Client: How does a binder grip a surface where acidic side chains are interspersed with tryptophans, histidines and arginines? The target is the ribosomal protein S18 acetylase RimI from Saccharopolyspora.

Target sequence: MRSDLVLRPAAGSDASGMAEVWLRSFTAALPTVRRAHTDDEVRSWFAHVVVPHSECWVAEESGELLGLLVLDGPELDQLYLDPPHRGRGLGDQLVDLAKRRRPDGLELWTFQVNEPARRFYERHGFTAVEHTDGHRNEEREPDVRYVWRP

Starting minibinder, 91 residues: MERYEAFFSGEYNRYIEALIDEFFRHREEVDALADEFYRRKEPMEALRIEQDDFEIVLEYDPEEDEAYMRAYSEDGELLGELTLYASRKRV

Folding the sequences together gives this model.
């Protein structure tokens, strides 16, 4: 039986679930990176900043959010998968969606220690253009700037 | 030039709502000013925006090494604030 997976625009009612996916995914993917904001600050950020003011998409199956995508102008702002649902090609589908929504190009940051994310973006045609020591970001963690052009 | 994210603590109220609205309304100018603040690291104010019964100011505090977008009453009471950080994204 095929799943009923869909990629759809997020609504305001998705903000809480998106925050929970974000929190679980960050913890699982980046255990050595210290977050600068509390869980409640992240929840408020999704509810009042991200979802109302950015182009947001969710991957949903049977009423459960499995992943999220946030675009802000040319920025691929956020892309997270709920940890149990990694390895299903959802990331591929979300980045392909991002490219369709931004056919002129995309840019993003990811942490240098996040080697799986770096391999993923490079596989999708993103090129590293800047490495930092992290002194400018809130986590103080070295990051890398990636760019994709069609 | 960096892009900036806005965060707040505590309850969502009309001052926070106004701050968020004005942040996005002036997004390019706020990004440029915040970038300048973090580059110069001097006490600075910019972007004074009048509201009905309060005003909004973009400020940099070098002691905290943070840029803020703050709402002040006519008497100078701090009514709300956003903290602005250079935007970094993760997978």
């Amino acid at each position: 039986m095929r799943s009923d997976l869909v990629l759809r625009p997020a609504a305001g009612s998705d903000a809480s679930g998106m925050a929970e996916v974000w929190l679980r995914s960050f913890t699982a993917a980046l255990p050595t990176v210290r977050r600068a904001h509390t869980d409640d600050e992240v929840r408020s950020w999704f509810a009042h900043v991200v979802v109302p003011h950015s182009e947001c998409w969710v991957a949903e199956e049977s009423g459960e959010l499995l992943g999220l995508l946030v675009l802000d102008g040319p920025e691929l702002d956020q892309l997270y998968l709920d940890p149990p649902h990694r390895g299903r090609g959802l990331g591929d589908q979300l980045v392909d969606l991002a490219k369709r929504r931004r056919p002129d190009g995309l840019e993003l940051w990811t942490f240098q220690v996040n080697e799986p994310a770096r391999r993923f973006y490079e596989r999708h045609g993103f090129t590293a253009v800047e490495h930092t020591d992290g002194h400018r970001n809130e986590e103080r963690e070295p990051d890398v700037r990636y760019v994709w052009r069609p | 030039m960096e892009r900036y994210e806005a965060f707040f603590s505590g309850e969502y109220n009309r001052y926070i709502e106004a701050l968020i609205d004005e942040f996005f309304r002036h997004r390019e100018e706020v990004d440029a000013l915040a970038d300048e603040f973090y580059r110069r690291k001097e006490p600075m104010e910019a972007l004074r925006i009048e509201q009905d019964d309060f005003e909004i100011v973009l400020e940099y505090d070098p002691e905290e090494d943070e840029a803020y977008m703050r709402a002040y009453s006519e008497d100078g009471e701090l009514l709300g604030e956003l903290t602005l950080y250079a935007s970094r994204k993760r997978v």

Consultant: It has to cover the rings while giving the charges suitable partners. The starting binder sets its N-terminal segment and first helix against target Trp45, His48 and Val49, and its C-terminal tail near target Tyr80 and Phe111. All structures and effects here come from computation, not experiment. Each design mutates the baseline, the best binder so far.

Client: What does Phe24Gln/Ala86Gly/Arg90Tyr/Val91Arg do?

Consultant: It scores far below the baseline, with no reliable pose. It replaces two hydrophobic contacts with polar groups, Phe24 on target Val49 and His53 and Val91 on target Ala117 and Tyr121, and removes the charge pairing Arg90 with target Glu139. Any of these could matter.

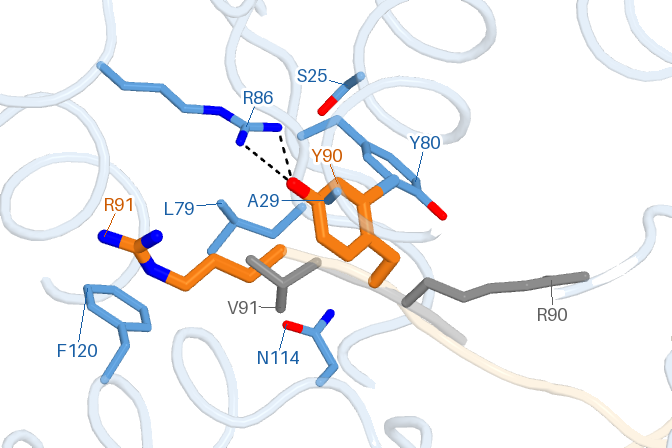
Arg90Tyr/Val91Arg near target Leu79, Tyr80 and Phe120, with old side chains gray, new ones orange and target residues blue. The close-ups each come from a single predicted structure, whose polar contacts are dashed; the description keeps to bonds found in a majority of the models.

Client: And Arg3His/Phe8Ser/Tyr85Asn/Lys89Thr?

Consultant: The modelled interface deteriorates sharply. Arg3's salt bridge to target Asp72 and Phe8's packing on target Ser44 and His48 disappear. The binder docks differently, with Asn85 hydrogen-bonding to target Glu60.

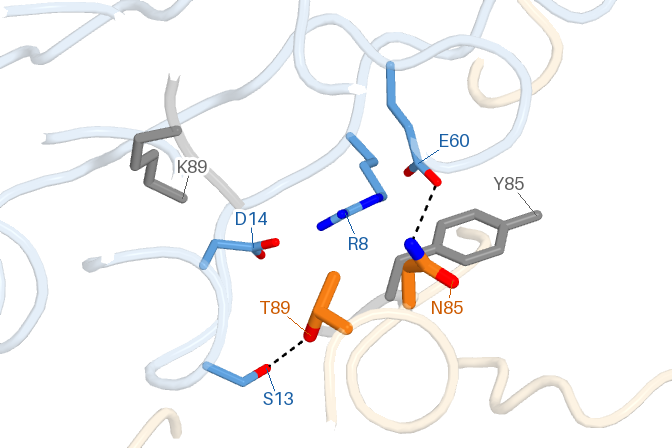
Lys89Thr/Tyr85Asn near target Arg8 and Glu60, with the old binder overlaid on the new pose.

Client: What about Ser9Gly/Tyr85Phe/Ala86Thr/Val91Ile?

Consultant: It comes out behind in the prediction, also in a different pose. Ser9's hydrogen bond to target Glu41 goes, and residue 85 leaves target His37 and Glu138 for target Arg8. Even modest changes, combined, can apparently unsettle the docking.

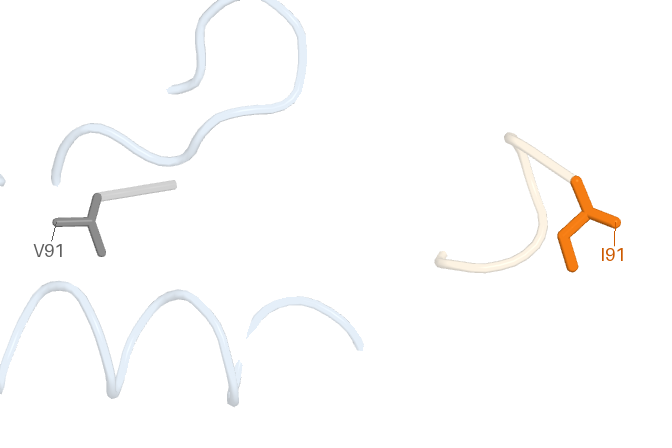
Val91Ile, with the old binder overlaid on the new pose and no target residue close enough to draw.

Client: How does Phe8Lys/Tyr12Thr/Lys89Phe fare?

Consultant: It is predicted to be very harmful, and its placement is uncertain. Both binder rings that rested on target His48 are removed, plausibly a costly loss, while Phe89 replaces a lysine that suited target Glu75 and Asp77.

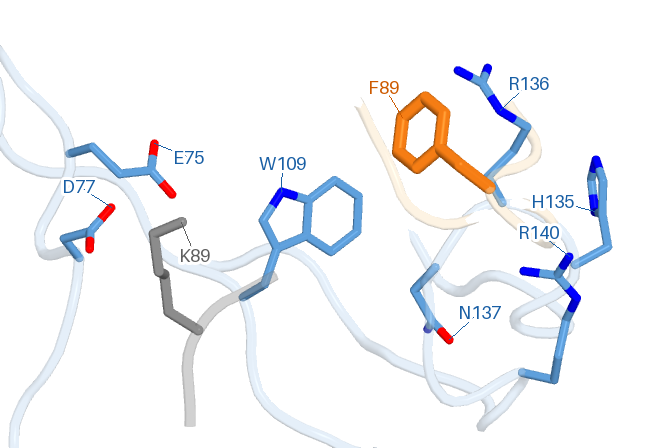
Lys89Phe near target Glu75, Asp77 and Trp109, overlaid on the earlier pose.

Client: And Ala6Pro/Phe7Trp/Lys89Ser/Val91Gln?

Consultant: It falls far behind in the prediction, without a trustworthy docking. Proline lacks the backbone NH that strands use for pairing, so it may distort the binder's first strand, where Phe7 lay against target His37 and Trp45. The other mutations could contribute too.

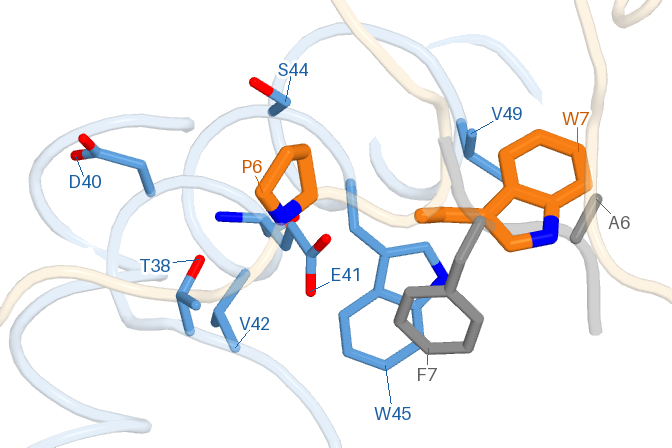
Phe7Trp/Ala6Pro near target Glu41, Trp45 and Val49, overlaid on the earlier pose.

Client: What happens with Phe24Trp/Arg88Phe/Arg90Met/Val91Ala?

Consultant: Binding is predicted to weaken greatly, and no dependable pose emerges. The binder's arginines formed salt bridges to target Asp143 and Glu139, which hydrophobic replacements cannot do. Changes in bulk at 24 and 91 complicate that explanation.

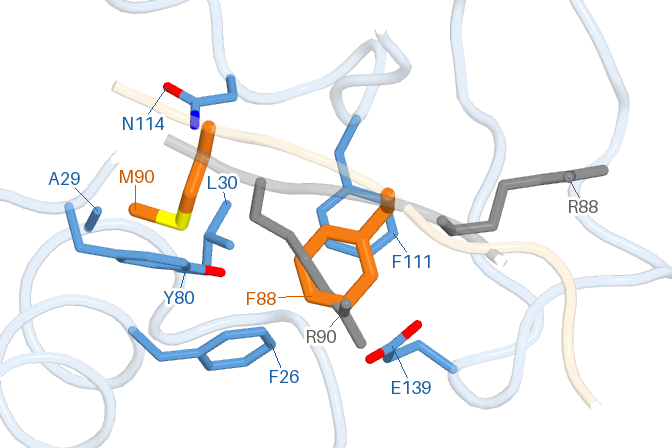
Arg90Met/Arg88Phe near target Phe26, Tyr80, Phe111 and Glu139.

Client: And Glu5Phe/Phe7His/Ile20Leu?

Consultant: It scores level with the baseline, which stays. His7 keeps the packing on target His37 and Trp45 and adds a hydrogen bond to that histidine. Phe5 removes a charge near target Asp77 but loses contact with target Trp45, and Leu20 keeps target Val49 but not His48. Gains and losses may cancel.

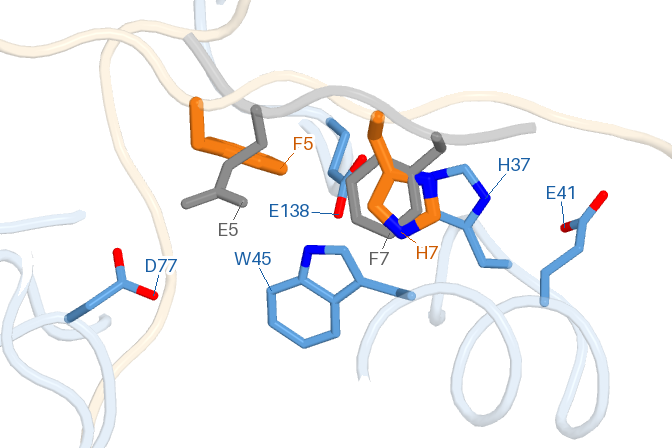
Phe7His/Glu5Phe near target His37, Trp45 and Asp77.

Client: What about Ile20Ser/Arg88Met?

Consultant: It scores far lower, with no convincing pose. Serine is too small and polar to replace Ile20 on target His48 and Val49, and methionine cannot replace Arg88's salt bridge to target Asp143. Either loss might suffice.

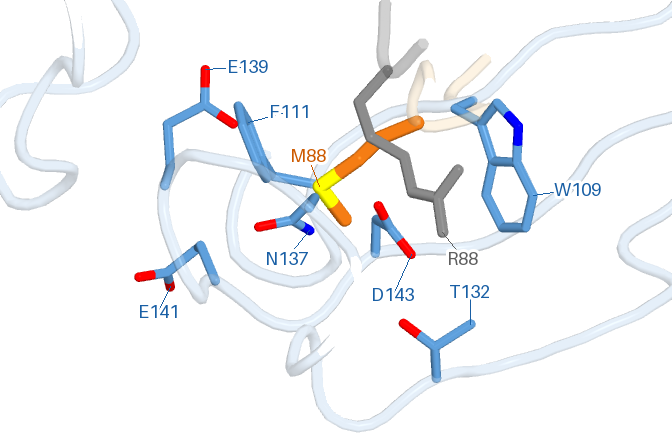
Arg88Met near target Trp109, Asn137 and Asp143, overlaid on the earlier pose.

Client: And Glu2Lys/Ala6Met/Arg90Lys?

Consultant: These are predicted to be harmless, though no improvement, so the baseline stands. Lys2 leaves target Arg136, while Met6 reaches target Val49, which alanine only grazed. Lys90 loses the salt bridge to target Glu139 but still packs on target Phe111, suggesting that bridge is dispensable.

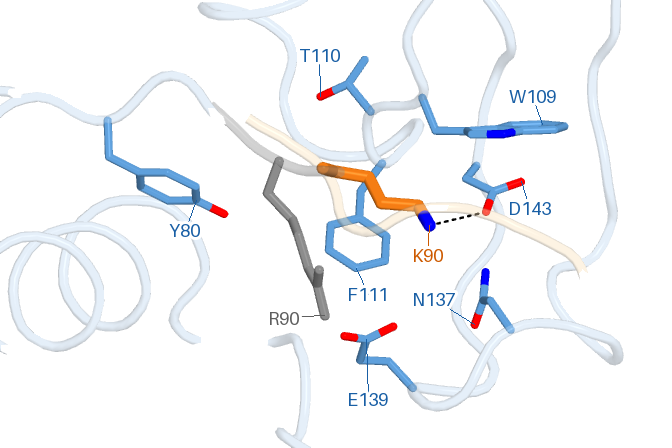
Arg90Lys near target Tyr80, Phe111 and Glu139.

Client: How about Ala6Leu/Phe24Ser/Val91Leu?

Consultant: The modelled interface deteriorates badly. Leu6 reaches target Val49, and Leu91 shifts to target Leu79 and Tyr80. Ser24, however, loses target Val49 and only brushes His53, making the missing ring a likely suspect.

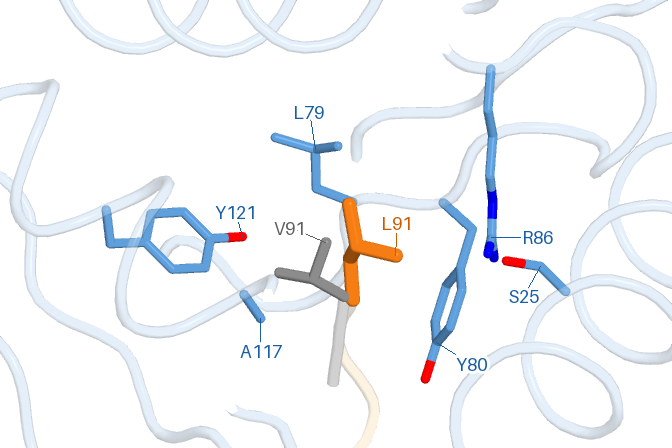
Val91Leu near target Leu79, Tyr80, Ala117 and Tyr121.

Client: And Arg3Asn/Glu5Ile/Phe24Ile/Arg88Thr?

Consultant: The combination is predicted to weaken binding severely and leaves the pose unresolved. The arginines paired with target Asp72 and Asp143 go together with the ring at 24, so blame cannot be assigned.

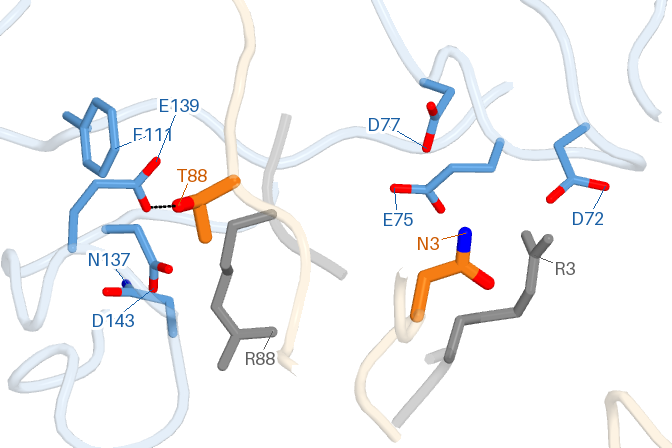
Arg88Thr/Arg3Asn near target Asp72, Asn137 and Asp143.

Client: What does Glu5Ile/Lys89Thr do?

Consultant: It scores above the baseline and replaces it. Both new side chains touch the target only lightly, and Glu5's hydrogen bond to target Trp45 is lost, so added contacts there do not explain the gain. Relieving repulsion between Glu5 and target Asp77 may help, though the design containing Glu5Phe merely tied. Both mutations appeared in much poorer designs, so a group's outcome need not describe each member.

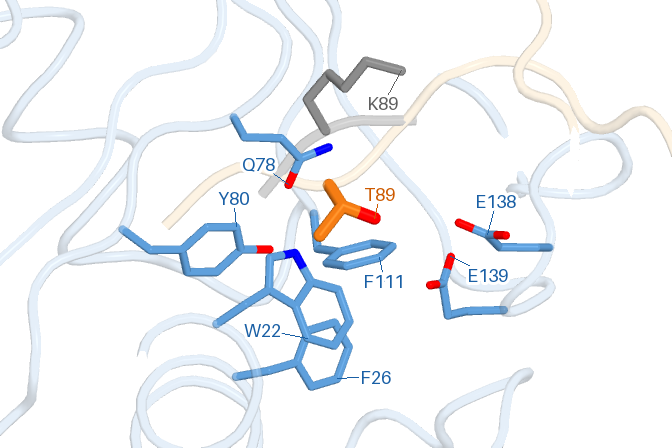
Lys89Thr near target Gln78, Tyr80 and Phe111.

Client: And Ser87Phe/Arg90Tyr on that baseline?

Consultant: The pair is predicted to be harmful. Phe87 trades a hydrogen bond to target Asp77 for packing on target Trp22 and Trp45. Tyr90 settles against target Phe26, Tyr80 and Phe111, where arginine now made only glancing contacts. The richer packing leaves the drop unexplained, although Glu2 does lose its salt bridge to target Arg136.

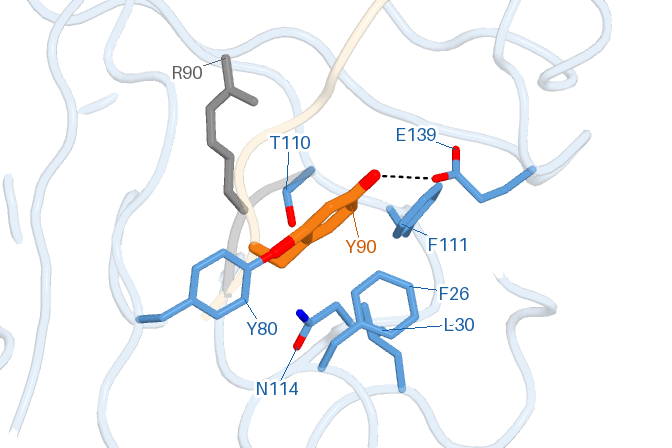
Arg90Tyr near target Phe26, Leu30, Tyr80 and Phe111.

Client: What about Glu2Ile/Arg3Ala/Tyr12Phe?

Consultant: The modelled interface holds steady, and the baseline is kept. Salt bridges to target Arg136 and Asp72 vanish, perhaps offset by Ile2 packing on target Trp109 and Arg136. Phe12 stays on target His48, suggesting the hydroxyl is optional.

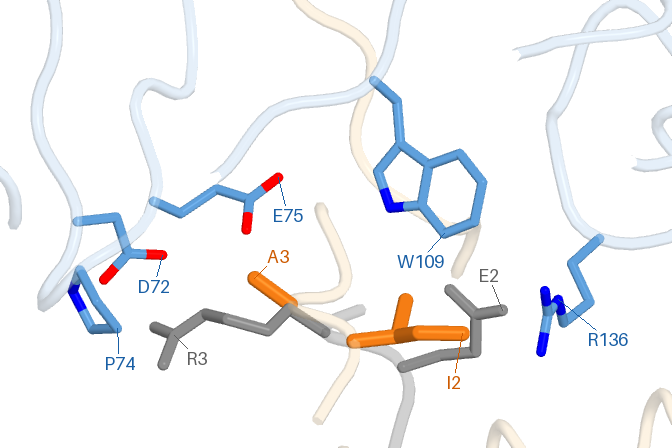
Arg3Ala/Glu2Ile near target Asp72, Trp109 and Arg136.

Client: And Phe7Leu/Phe8Val/Phe24Tyr/Val91Ile?

Consultant: This design scores below the baseline. Leu7 and Tyr24 preserve their predecessors' contacts, and Ile91 swaps a backbone hydrogen bond to target Leu79 for hydrophobic packing. Val8 no longer covers target Ser44 and His48, a plausible cost, and Ser9 loses its bond to target Glu41.

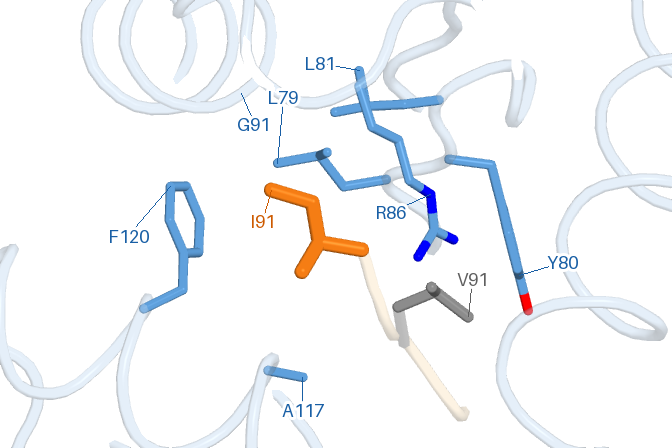
Val91Ile near target Leu79, Leu81, Ala117 and Phe120.

Client: How does Ala6Ile/Ser9Val/Glu64Asp/Glu66Arg fare?

Consultant: It comes out ahead in the prediction and becomes the baseline. Ile6 packs on target Val49 and makes a backbone hydrogen bond to target Trp45, while Val9 packs on target Glu41 in place of serine's hydrogen bond. Two previously uninvolved positions join in: Asp64 makes a backbone hydrogen bond to target Arg140, and Arg66 bonds to the target backbone from Arg136 to Glu138. The wider interface may outweigh Arg66's proximity to the like-charged target Arg140.

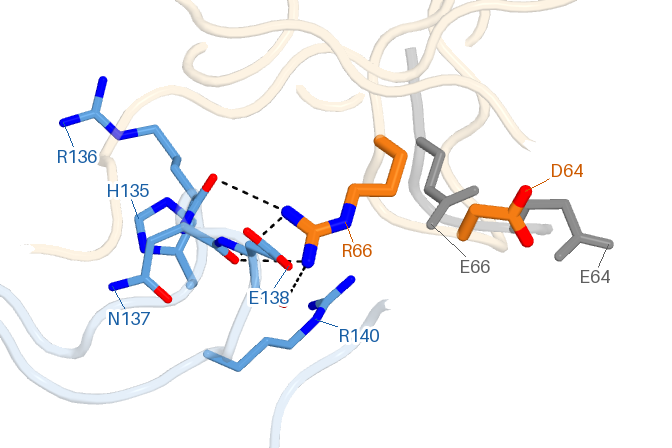
Glu66Arg/Glu64Asp near target Arg136, Asn137, Glu138 and Arg140.

Client: And Ile5Tyr/Phe7His/Phe24Tyr?

Consultant: These are predicted to strengthen binding and are carried forward. Tyr5 hydrogen-bonds to target Glu138, whereas isoleucine only skimmed target Asp77. His7 keeps target His37 and Trp45 and exchanges Glu138 for Glu41, while Tyr24 retains target Val49 and His53. Polar rings may suit this mixed surface, though no mutation is isolated and two salt bridges elsewhere are lost.

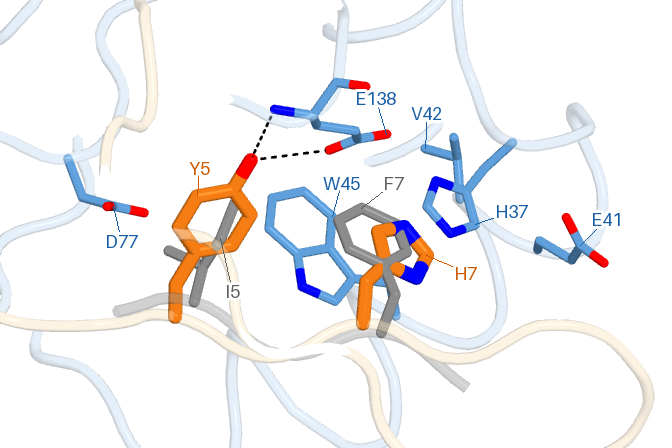
Phe7His/Ile5Tyr near target His37, Glu41, Trp45 and Glu138.

Client: Which design is best overall?

Consultant: That last one, which scores far above the start and has a confidently predicted interface. It carries Glu5Tyr/Ala6Ile/Phe7His/Ser9Val/Phe24Tyr/Glu64Asp/Glu66Arg/Lys89Thr.

Final sequence: MERYYIHFVGEYNRYIEALIDEFYRHREEVDALADEFYRRKEPMEALRIEQDDFEIVLEYDPEDDRAYMRAYSEDGELLGELTLYASRTRV

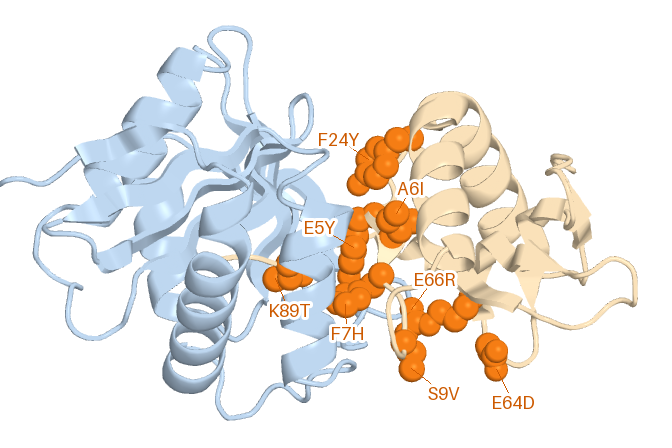
The final complex, with the target pale blue, the binder pale orange and side chains that differ from the start as orange spheres.

Client: So what does this target want from a binder?

Consultant: The predictions favor hydrophobic cover over target Trp45, His48, Val49 and His53: rings at binder positions 7, 8 and 12, phenylalanine or tyrosine at 24, and aliphatic side chains at 6 and 20. Around the target loop from Arg136 to Arg140, they favor hydrogen-bonding partners such as binder Tyr5, Asp64 and Arg66. In the tail, they favor Arg88, which now pairs with target Glu138, a small neutral Thr89, a long basic residue at 90 and valine at 91. The salt bridges from binder positions 2 and 3 look negotiable.

Because mutations came in groups, the cautions are inferences. The predictions argue against shrinking the binder's residues at 8 or 24, putting serine at 20 or proline at 6, removing the charge at 88, or adding aromatic bulk to the tail merely to gain contacts.